Editing a minibinder against a putative methionine--tRNA ligase

The target was a putative methionine--tRNA ligase from Nitrososphaerota, or possibly one domain of it.

Target sequence: MSESASEQFITFEEFSKVHLKIGKVIHAESMQGMKKVFKATIDLGSEQRELAVGGALHYKPEEFVGRMVVVCTNLEPKKIGSIISRGMLLAADGPEGKPVFLTITEDAPLGATIH

Starting binder sequence: QSLFAYFDGKPSESDLAWIAFFLGMDNPADPDDEDLAEARELRRLARALNAPALVAKAQRIIDRLERRLREKRARQ

Modelled complex:
């Protein structure tokens, strides 16, 4: 456990282990039998990949198509429902547990690295 | 919905911590008995894995959900 009297810091090397990139949602749909998650296809420029996305209780999958999203690309793949999810979309905790997904206010190339 | 439905086998302690985070189990928008059942399953699995920190987290989730469900029912 971290000490209660001080904030626990990370090094830049530790931060650099998390790979974040800009992607675009090009397809999204429900997964059979999955109440809390849906699947999305993310265009990262050099590749496309499927992700499980939390928030199905708050959003319809079609709301995401065309959205620019922040993707952690080096999370260990995990089988979730009918897919192998290769990453995670970043979101802030919103009111009443609603995930508020991160985006960008100006254009950037698909697959652009986020620092 | 069973926590096993999210995995292709028995989940590890790391898998359980991740899914609890990913699904936002600690603060669902409109809690119901299924949310409480999921949190109790998380606690059971954490105990079976001898993961006391995760047991404690699951217990805090359970306590919060029980309170919220009592409050929700009192409004109805």
């Amino acid at each position: 456990m971290s000490e209660s009297a001080s904030e626990q810091f990370i090094t830049f090397e530790e931060f650099s282990k998390v790979h974040l990139k800009i992607g675009k949602v090009i397809h999204a749909e429900s997964m059979q039998g999955m109440k809390k998650v849906f699947k999305a296809t993310i265009d990262l420029g050099s590749e496309q990949r499927e992700l499980a996305v939390g928030g199905a209780l708050h959003y319809k999958p079609e709301e995401f198509v065309g959205r620019m999203v922040v993707v952690c690309t080096n999370l260990e793949p995990k089988k979730i429902g009918s897919i192998i999810s290769r990453g995670m979309l970043l979101a802030a905790d919103g009111p009443e547990g609603k995930p508020v997904f991160l985006t960008i206010t100006e254009d950037a190339p698909l697959g652009a690295t986020i620092h | 919905q069973s926590l096993f439905a999210y995995f292709d086998g028995k989940p590890s302690e790391s898998d359980l911590a991740w899914i609890a985070f990913f699904l936002g189990m600690d603060n669902p928008a409109d809690p119901d008995d299924e949310d409480l059942a999921e949190a109790r399953e998380l606690r059971r699995l954490a105990r079976a894995l001898n993961a006391p920190a995760l047991v404690a987290k699951a217990q805090r989730i359970i306590d919060r959900l029980e309170r919220r469900l009592r409050e929700k029912r009192a409004r109805q």

All structures and outcomes here were computed predictions, untested by experiment.

The first design, D26Y with P28Y, was predicted to enhance affinity. In the binder's first helix, Asp26 had made no steady contact, whereas Tyr26 formed a backbone hydrogen bond with target His58. In the following loop, Pro28 had only grazed target Glu96, whereas Tyr28 lay against Glu96 and Gly97 and bonded to Glu96 backbone to backbone. The larger side chains plausibly covered more surface, though the pose also shifted. This design became the parent, the base for further edits.

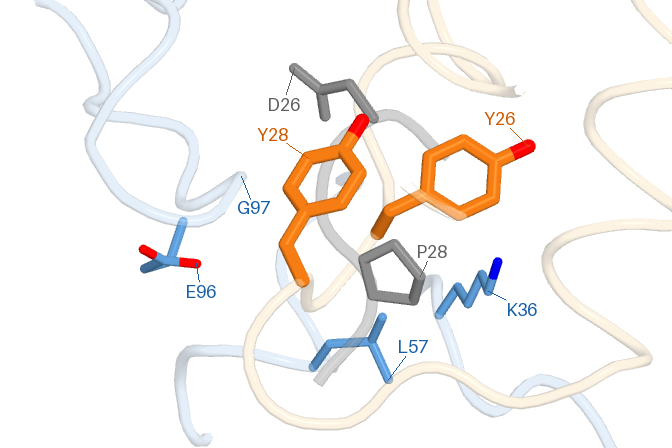
D26Y and P28Y near target Lys36, Leu57, Glu96 and Gly97, with the old binder overlaid on the new pose, old side chains in gray, new ones in orange and target residues in blue. Here and below, any dashes link polar atoms that lie close in one sampled model; the text follows the consensus of the predictions, so the two can differ.

For S14T with D32I, predicted binding stayed about level. Binder Ser14, in the first helix, had hydrogen-bonded to target Glu76, while Thr14 rested on target Lys78. Binder Ile32 gave up a loop salt bridge to target Lys35. New contacts in a shifted pose may have compensated. The parent was kept.

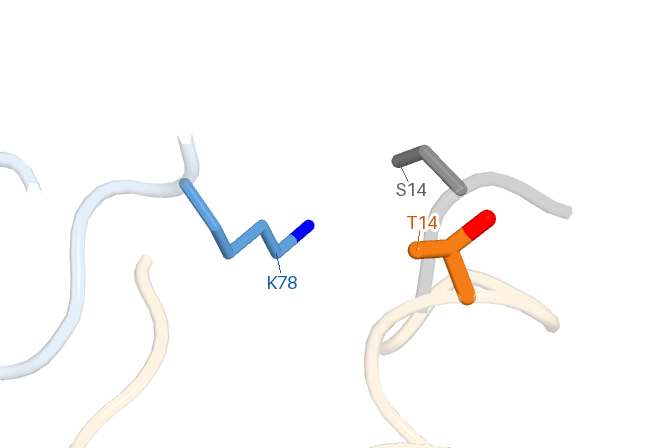
S14T beside target Lys78, with the old binder overlaid on the new pose.

Introducing W18T and D32Y gave far looser predicted binding. Binder Trp18 had reached from the first helix to target Lys78, Ile80, Ser85 and Met88, and the variant could not be placed reliably. Since Asp32 had just been replaced without evident cost, losing the broad tryptophan ring was the likelier cause, although Tyr32 could also have hurt.

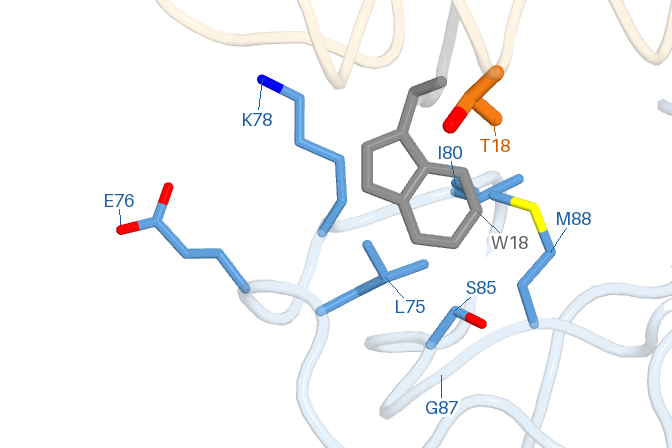
W18T overlaid on the parent's pose, near target Lys78, Ile80, Ser85 and Met88.

The design carrying F21Y and R64I was modelled as a tighter binder than the parent. In the first helix, Phe21 had touched target Val37, Ala52, Val53, Gly54 and Met88, of which Tyr21 kept only Met88. In the third helix, Ile64 lost arginine's salt bridge to target Glu96. These losses did not explain the gain, but the pose moved, bringing binder Leu3, Tyr6 and Phe7 into new contacts with target Lys36, Gly81 and Ile80, respectively. Both edits were carried forward.

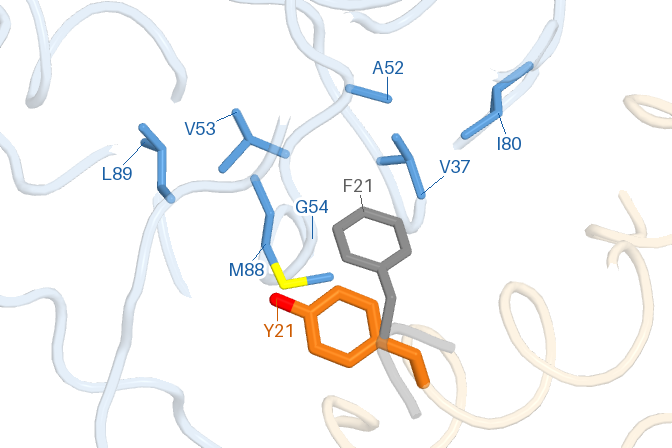
F21Y among target Val37, Ala52, Val53, Gly54 and Met88.

The pair D15N and F22V was predicted to lower affinity sharply. Both sat in the binder's first helix. Neutral Asn15 could not keep aspartate's salt bridge to target Lys78. Phe22 had spanned target Val37, Gly54 and Ile80, but the shorter valine reached only Val37. Either the missing charge or the missing bulk could have been responsible, and the parent stayed.

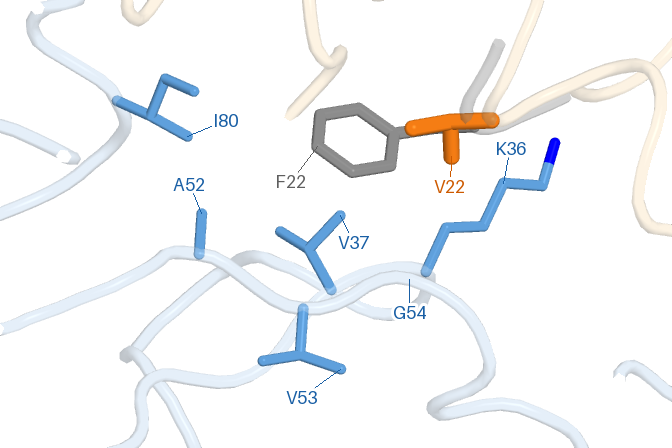
F22V with target Val37, Gly54 and Ile80.

With Y6F and Y26M, predicted binding moved downward. In the binder's opening loop, Phe6 kept tyrosine's contacts with target Met34 and Gly81 but traded Ile80 for Gly33. Binder Met26 still leaned on target Lys36 but lost the backbone hydrogen bond to His58. Each edit removed a hydroxyl and one also removed a ring, so the cause remained unresolved. Neither was kept.

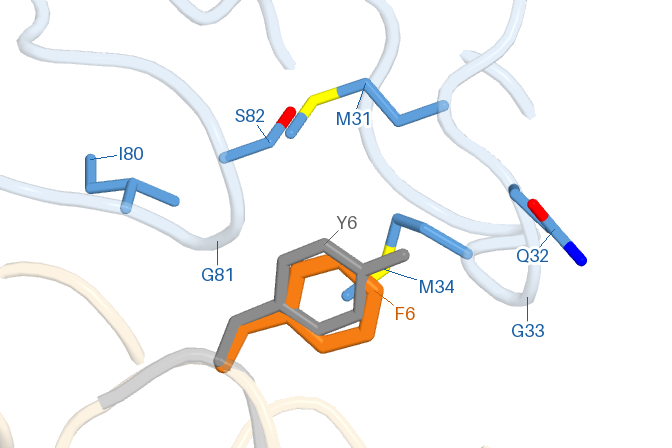
Y6F near target Gly33, Met34, Ile80 and Gly81.

When L3F and F22H were introduced, modelled binding became much looser. Binder Phe3, in the opening loop, met target Lys36 as leucine had. Binder His22, however, only brushed target Gly54 and Met88, giving up phenylalanine's packing against Val37 and Ile80. A smaller, more polar ring probably suited this greasy patch poorly, though its effect was not isolated. The parent remained.

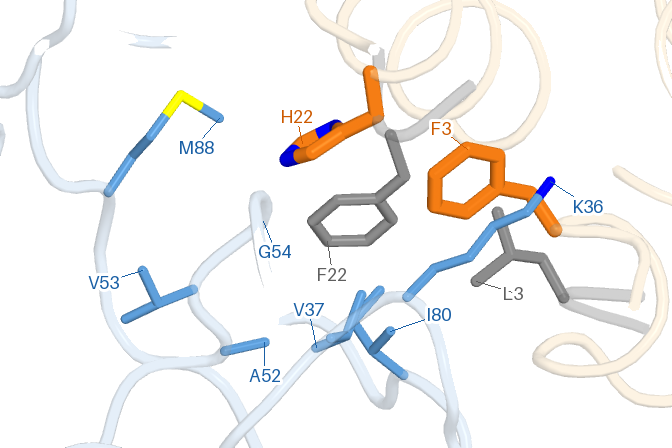
F22H and L3F with target Lys36, Val37, Gly54, Ile80 and Met88.

Next came Y6Q with E38D, yielding a binder expected to be far looser than the parent. Binder Gln6 lost the ring's packing on target Met34 and Ile80, along with the backbone bond to Gly81. In the second helix, Asp38 kept its charge but lost the salt bridge to target Lys36, perhaps because it was one carbon shorter. Both edits were dropped.

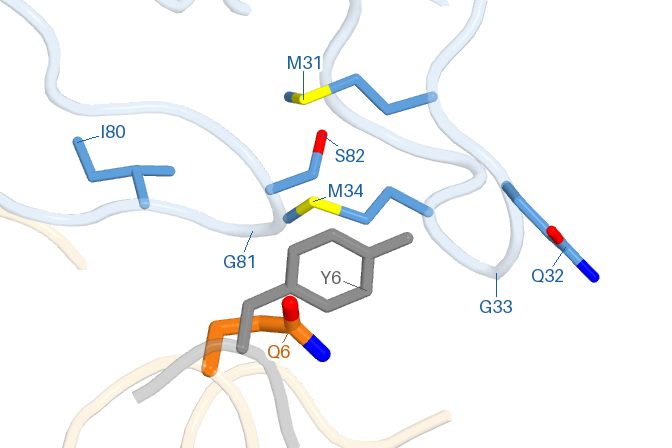
Y6Q near target Met34, Ile80 and Gly81.

The variant with Y6W and D15H was computed to have much lower affinity. Binder Trp6 merely skimmed target Lys79, leaving tyrosine's place by Met34 and Ile80, which suggested that not every aromatic ring would fit there. Binder His15 also lost the salt bridge to target Lys78, so neither edit could take the blame alone. The parent was unchanged.

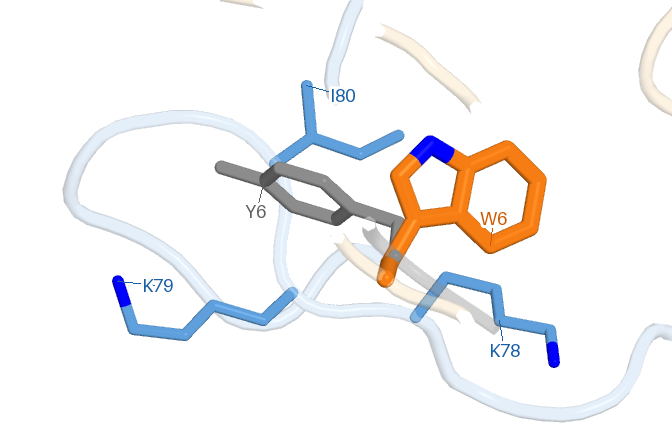
Y6W near target Lys78, Lys79 and Ile80, with the old binder overlaid on the new pose.

For G24P with N27T, the predicted direction of binding was upward. Near the end of the binder's first helix, Pro24 made only glancing contact, as glycine had, and Thr27 lost asparagine's packing on target Leu57 and His58. Binder Gln1 gained a backbone hydrogen bond to target Lys36, but salt bridges elsewhere disappeared. The contacts did not explain the improvement, although proline may have helped by restricting the backbone. This design became the parent.

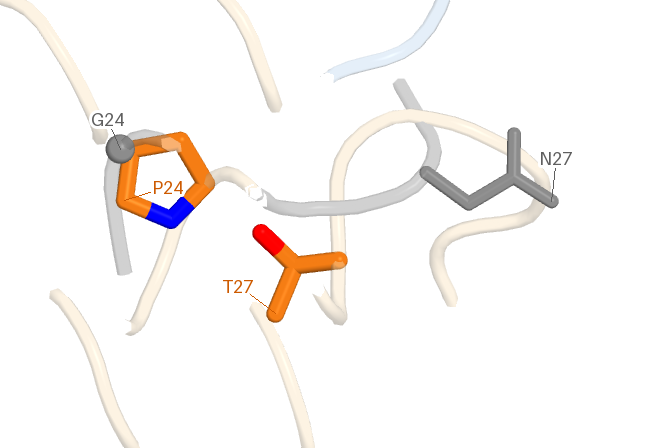
G24P and N27T, with the old binder overlaid on the new pose.

Adding L3K and S12N loosened predicted binding greatly. Binder Leu3 had rested against target Lys36, while Lys3 found no steady partner, possibly because like charges repelled. Binder loop position 12 was marginal before and after. The pose shifted, and binder Tyr6 lost hydrogen bonds to the backbone of target Lys35 and Lys36. Neither edit was retained.

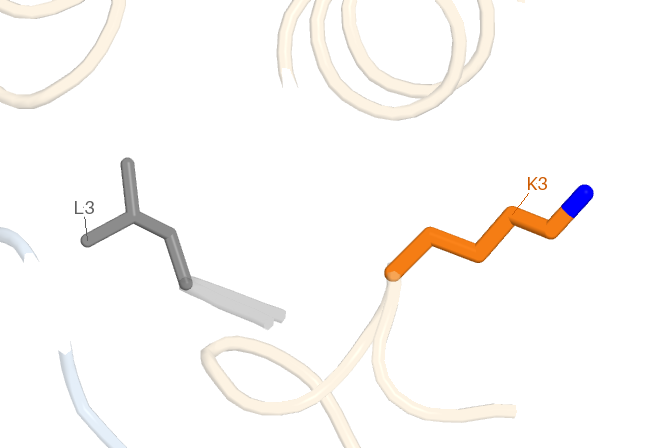
L3K, with the old binder overlaid on the new pose.

The design combining L3W and Y28I was modelled as a looser binder than the parent. Binder Trp3 kept target Lys36 and added Val37, but binder Ile28 hardly reached target Glu96, where tyrosine had covered both Glu96 and Gly97. A flat ring may have suited that stretch better than a branched side chain. The parent stayed.

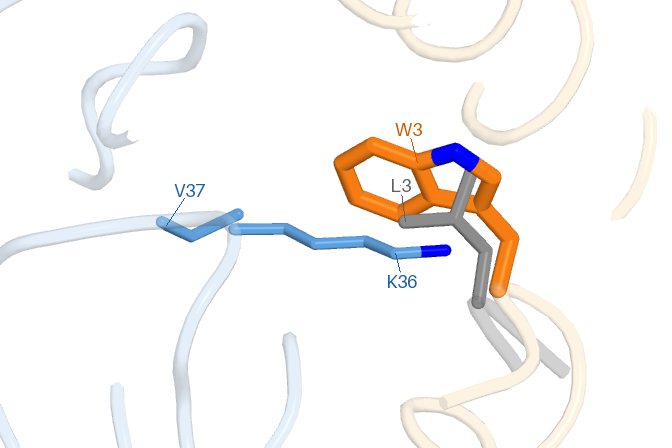
L3W beside target Lys36 and Val37.

Together, S14V and P24Y were predicted to lower affinity. Binder Val14 touched target Lys78 but lacked the hydroxyl to hydrogen-bond as serine had. Binder Tyr24 gained packing and a hydrogen bond with target Asp93. These additions apparently did not make up for losing the serine bond or proline's rigidity, and the edits were set aside.

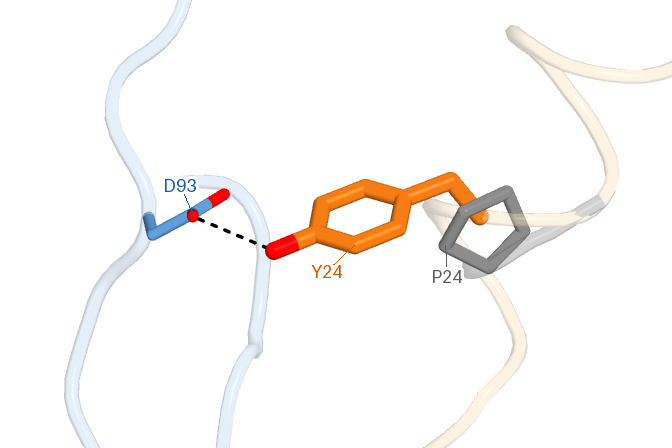
P24Y beside target Asp93.

With Y6D and Y21R, computed binding fell steeply. Binder Tyr6 had nestled against target Met34, Lys36, Val37 and Ile80 while hydrogen-bonding to nearby backbone, and binder Tyr21 had touched target Met88. The variant had no dependable placement. Charged side chains probably suited these largely nonpolar sites poorly, though either edit could have dominated. Both were discarded.

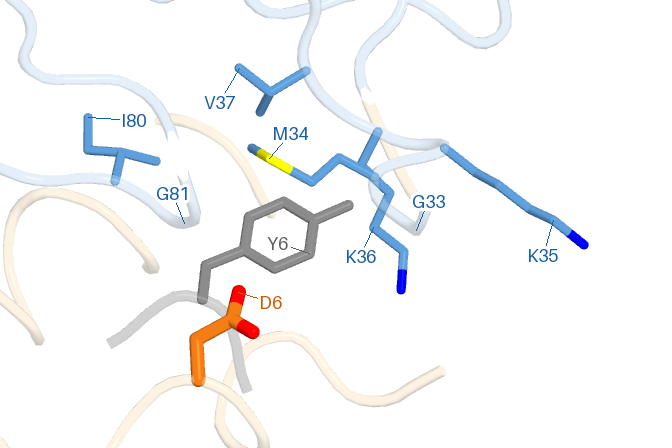
Y6D overlaid on the parent's pose, near target Met34, Lys36, Val37 and Ile80.

Introducing S12T and P24G gave looser predicted binding. Binder Thr12 grazed target Lys78 just as serine had, and Gly24 lost proline's faint contact with target Glu96 and Gly97. As in the design containing P24Y, binder Gln1 lost its bond to target Lys36 and binder Met25 left target Gly55. This fitted a shaping role for proline without proving one. The parent was kept.

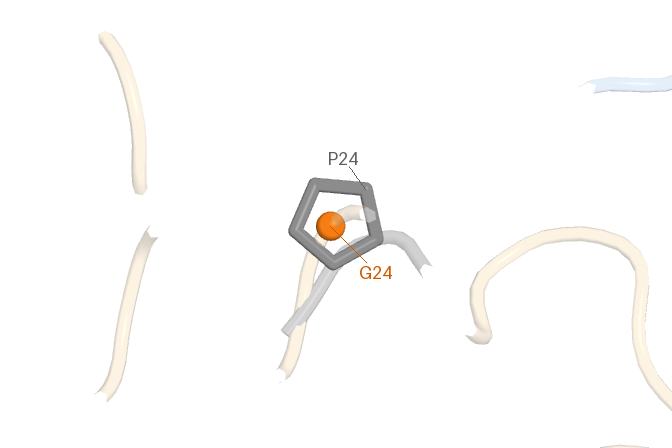
P24G, with no target residue close enough to be drawn.

The design with D15G and Y21F was modelled as a far looser binder than the parent, and its pose was uncertain. Phenylalanine had occupied binder position 21 in earlier parents, so suspicion fell on Gly15, which removed the charge facing target Lys78 and may have destabilized the helix. Neither edit was retained.

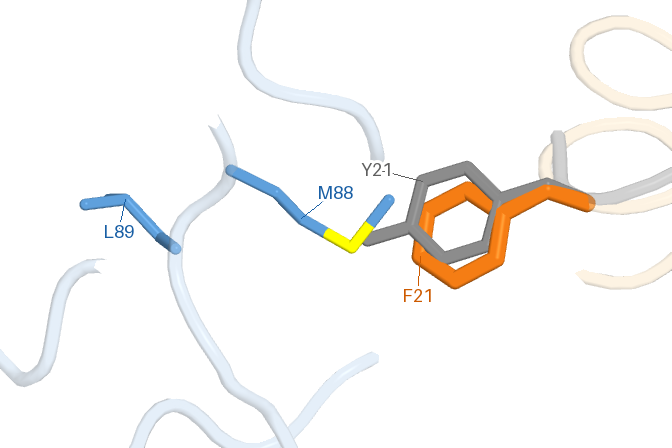
Y21F overlaid on the parent's pose, near target Met88 and Leu89.

The best design therefore carried F21Y, G24P, D26Y, N27T, P28Y and R64I. It was predicted to bind far better than the starting binder, with a confidently modelled interface.

Final binder sequence: QSLFAYFDGKPSESDLAWIAYFLPMYTYADPDDEDLAEARELRRLARALNAPALVAKAQRIIDILERRLREKRARQ

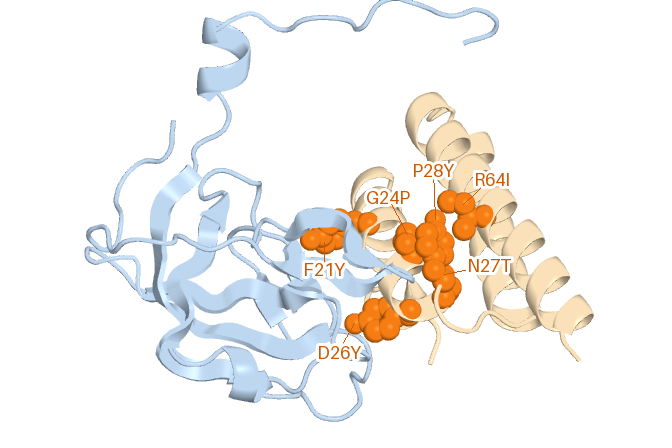
The final complex, with the target in pale blue, the binder in pale orange and side chains that differ from the start as orange spheres.

Because edits came in pairs, the preferences at each position were inferences. The predictions favored an aromatic core on the binder: Tyr6 against target Met34 and Ile80, Trp18 against target Ile80 and Met88, and Phe22 against target Val37 and Gly54. Around it, they favored an acidic binder Asp15 facing target Lys78, nonpolar Leu3 and aromatic Tyr26 by target Lys36, Tyr21 on target Met88, Tyr28 over target Glu96 and Gly97, and a rigid Pro24. They argued against replacing binder Tyr6 even with another ring, shrinking Trp18 or Phe22, neutralizing Asp15, or placing a positive charge at binder position 3.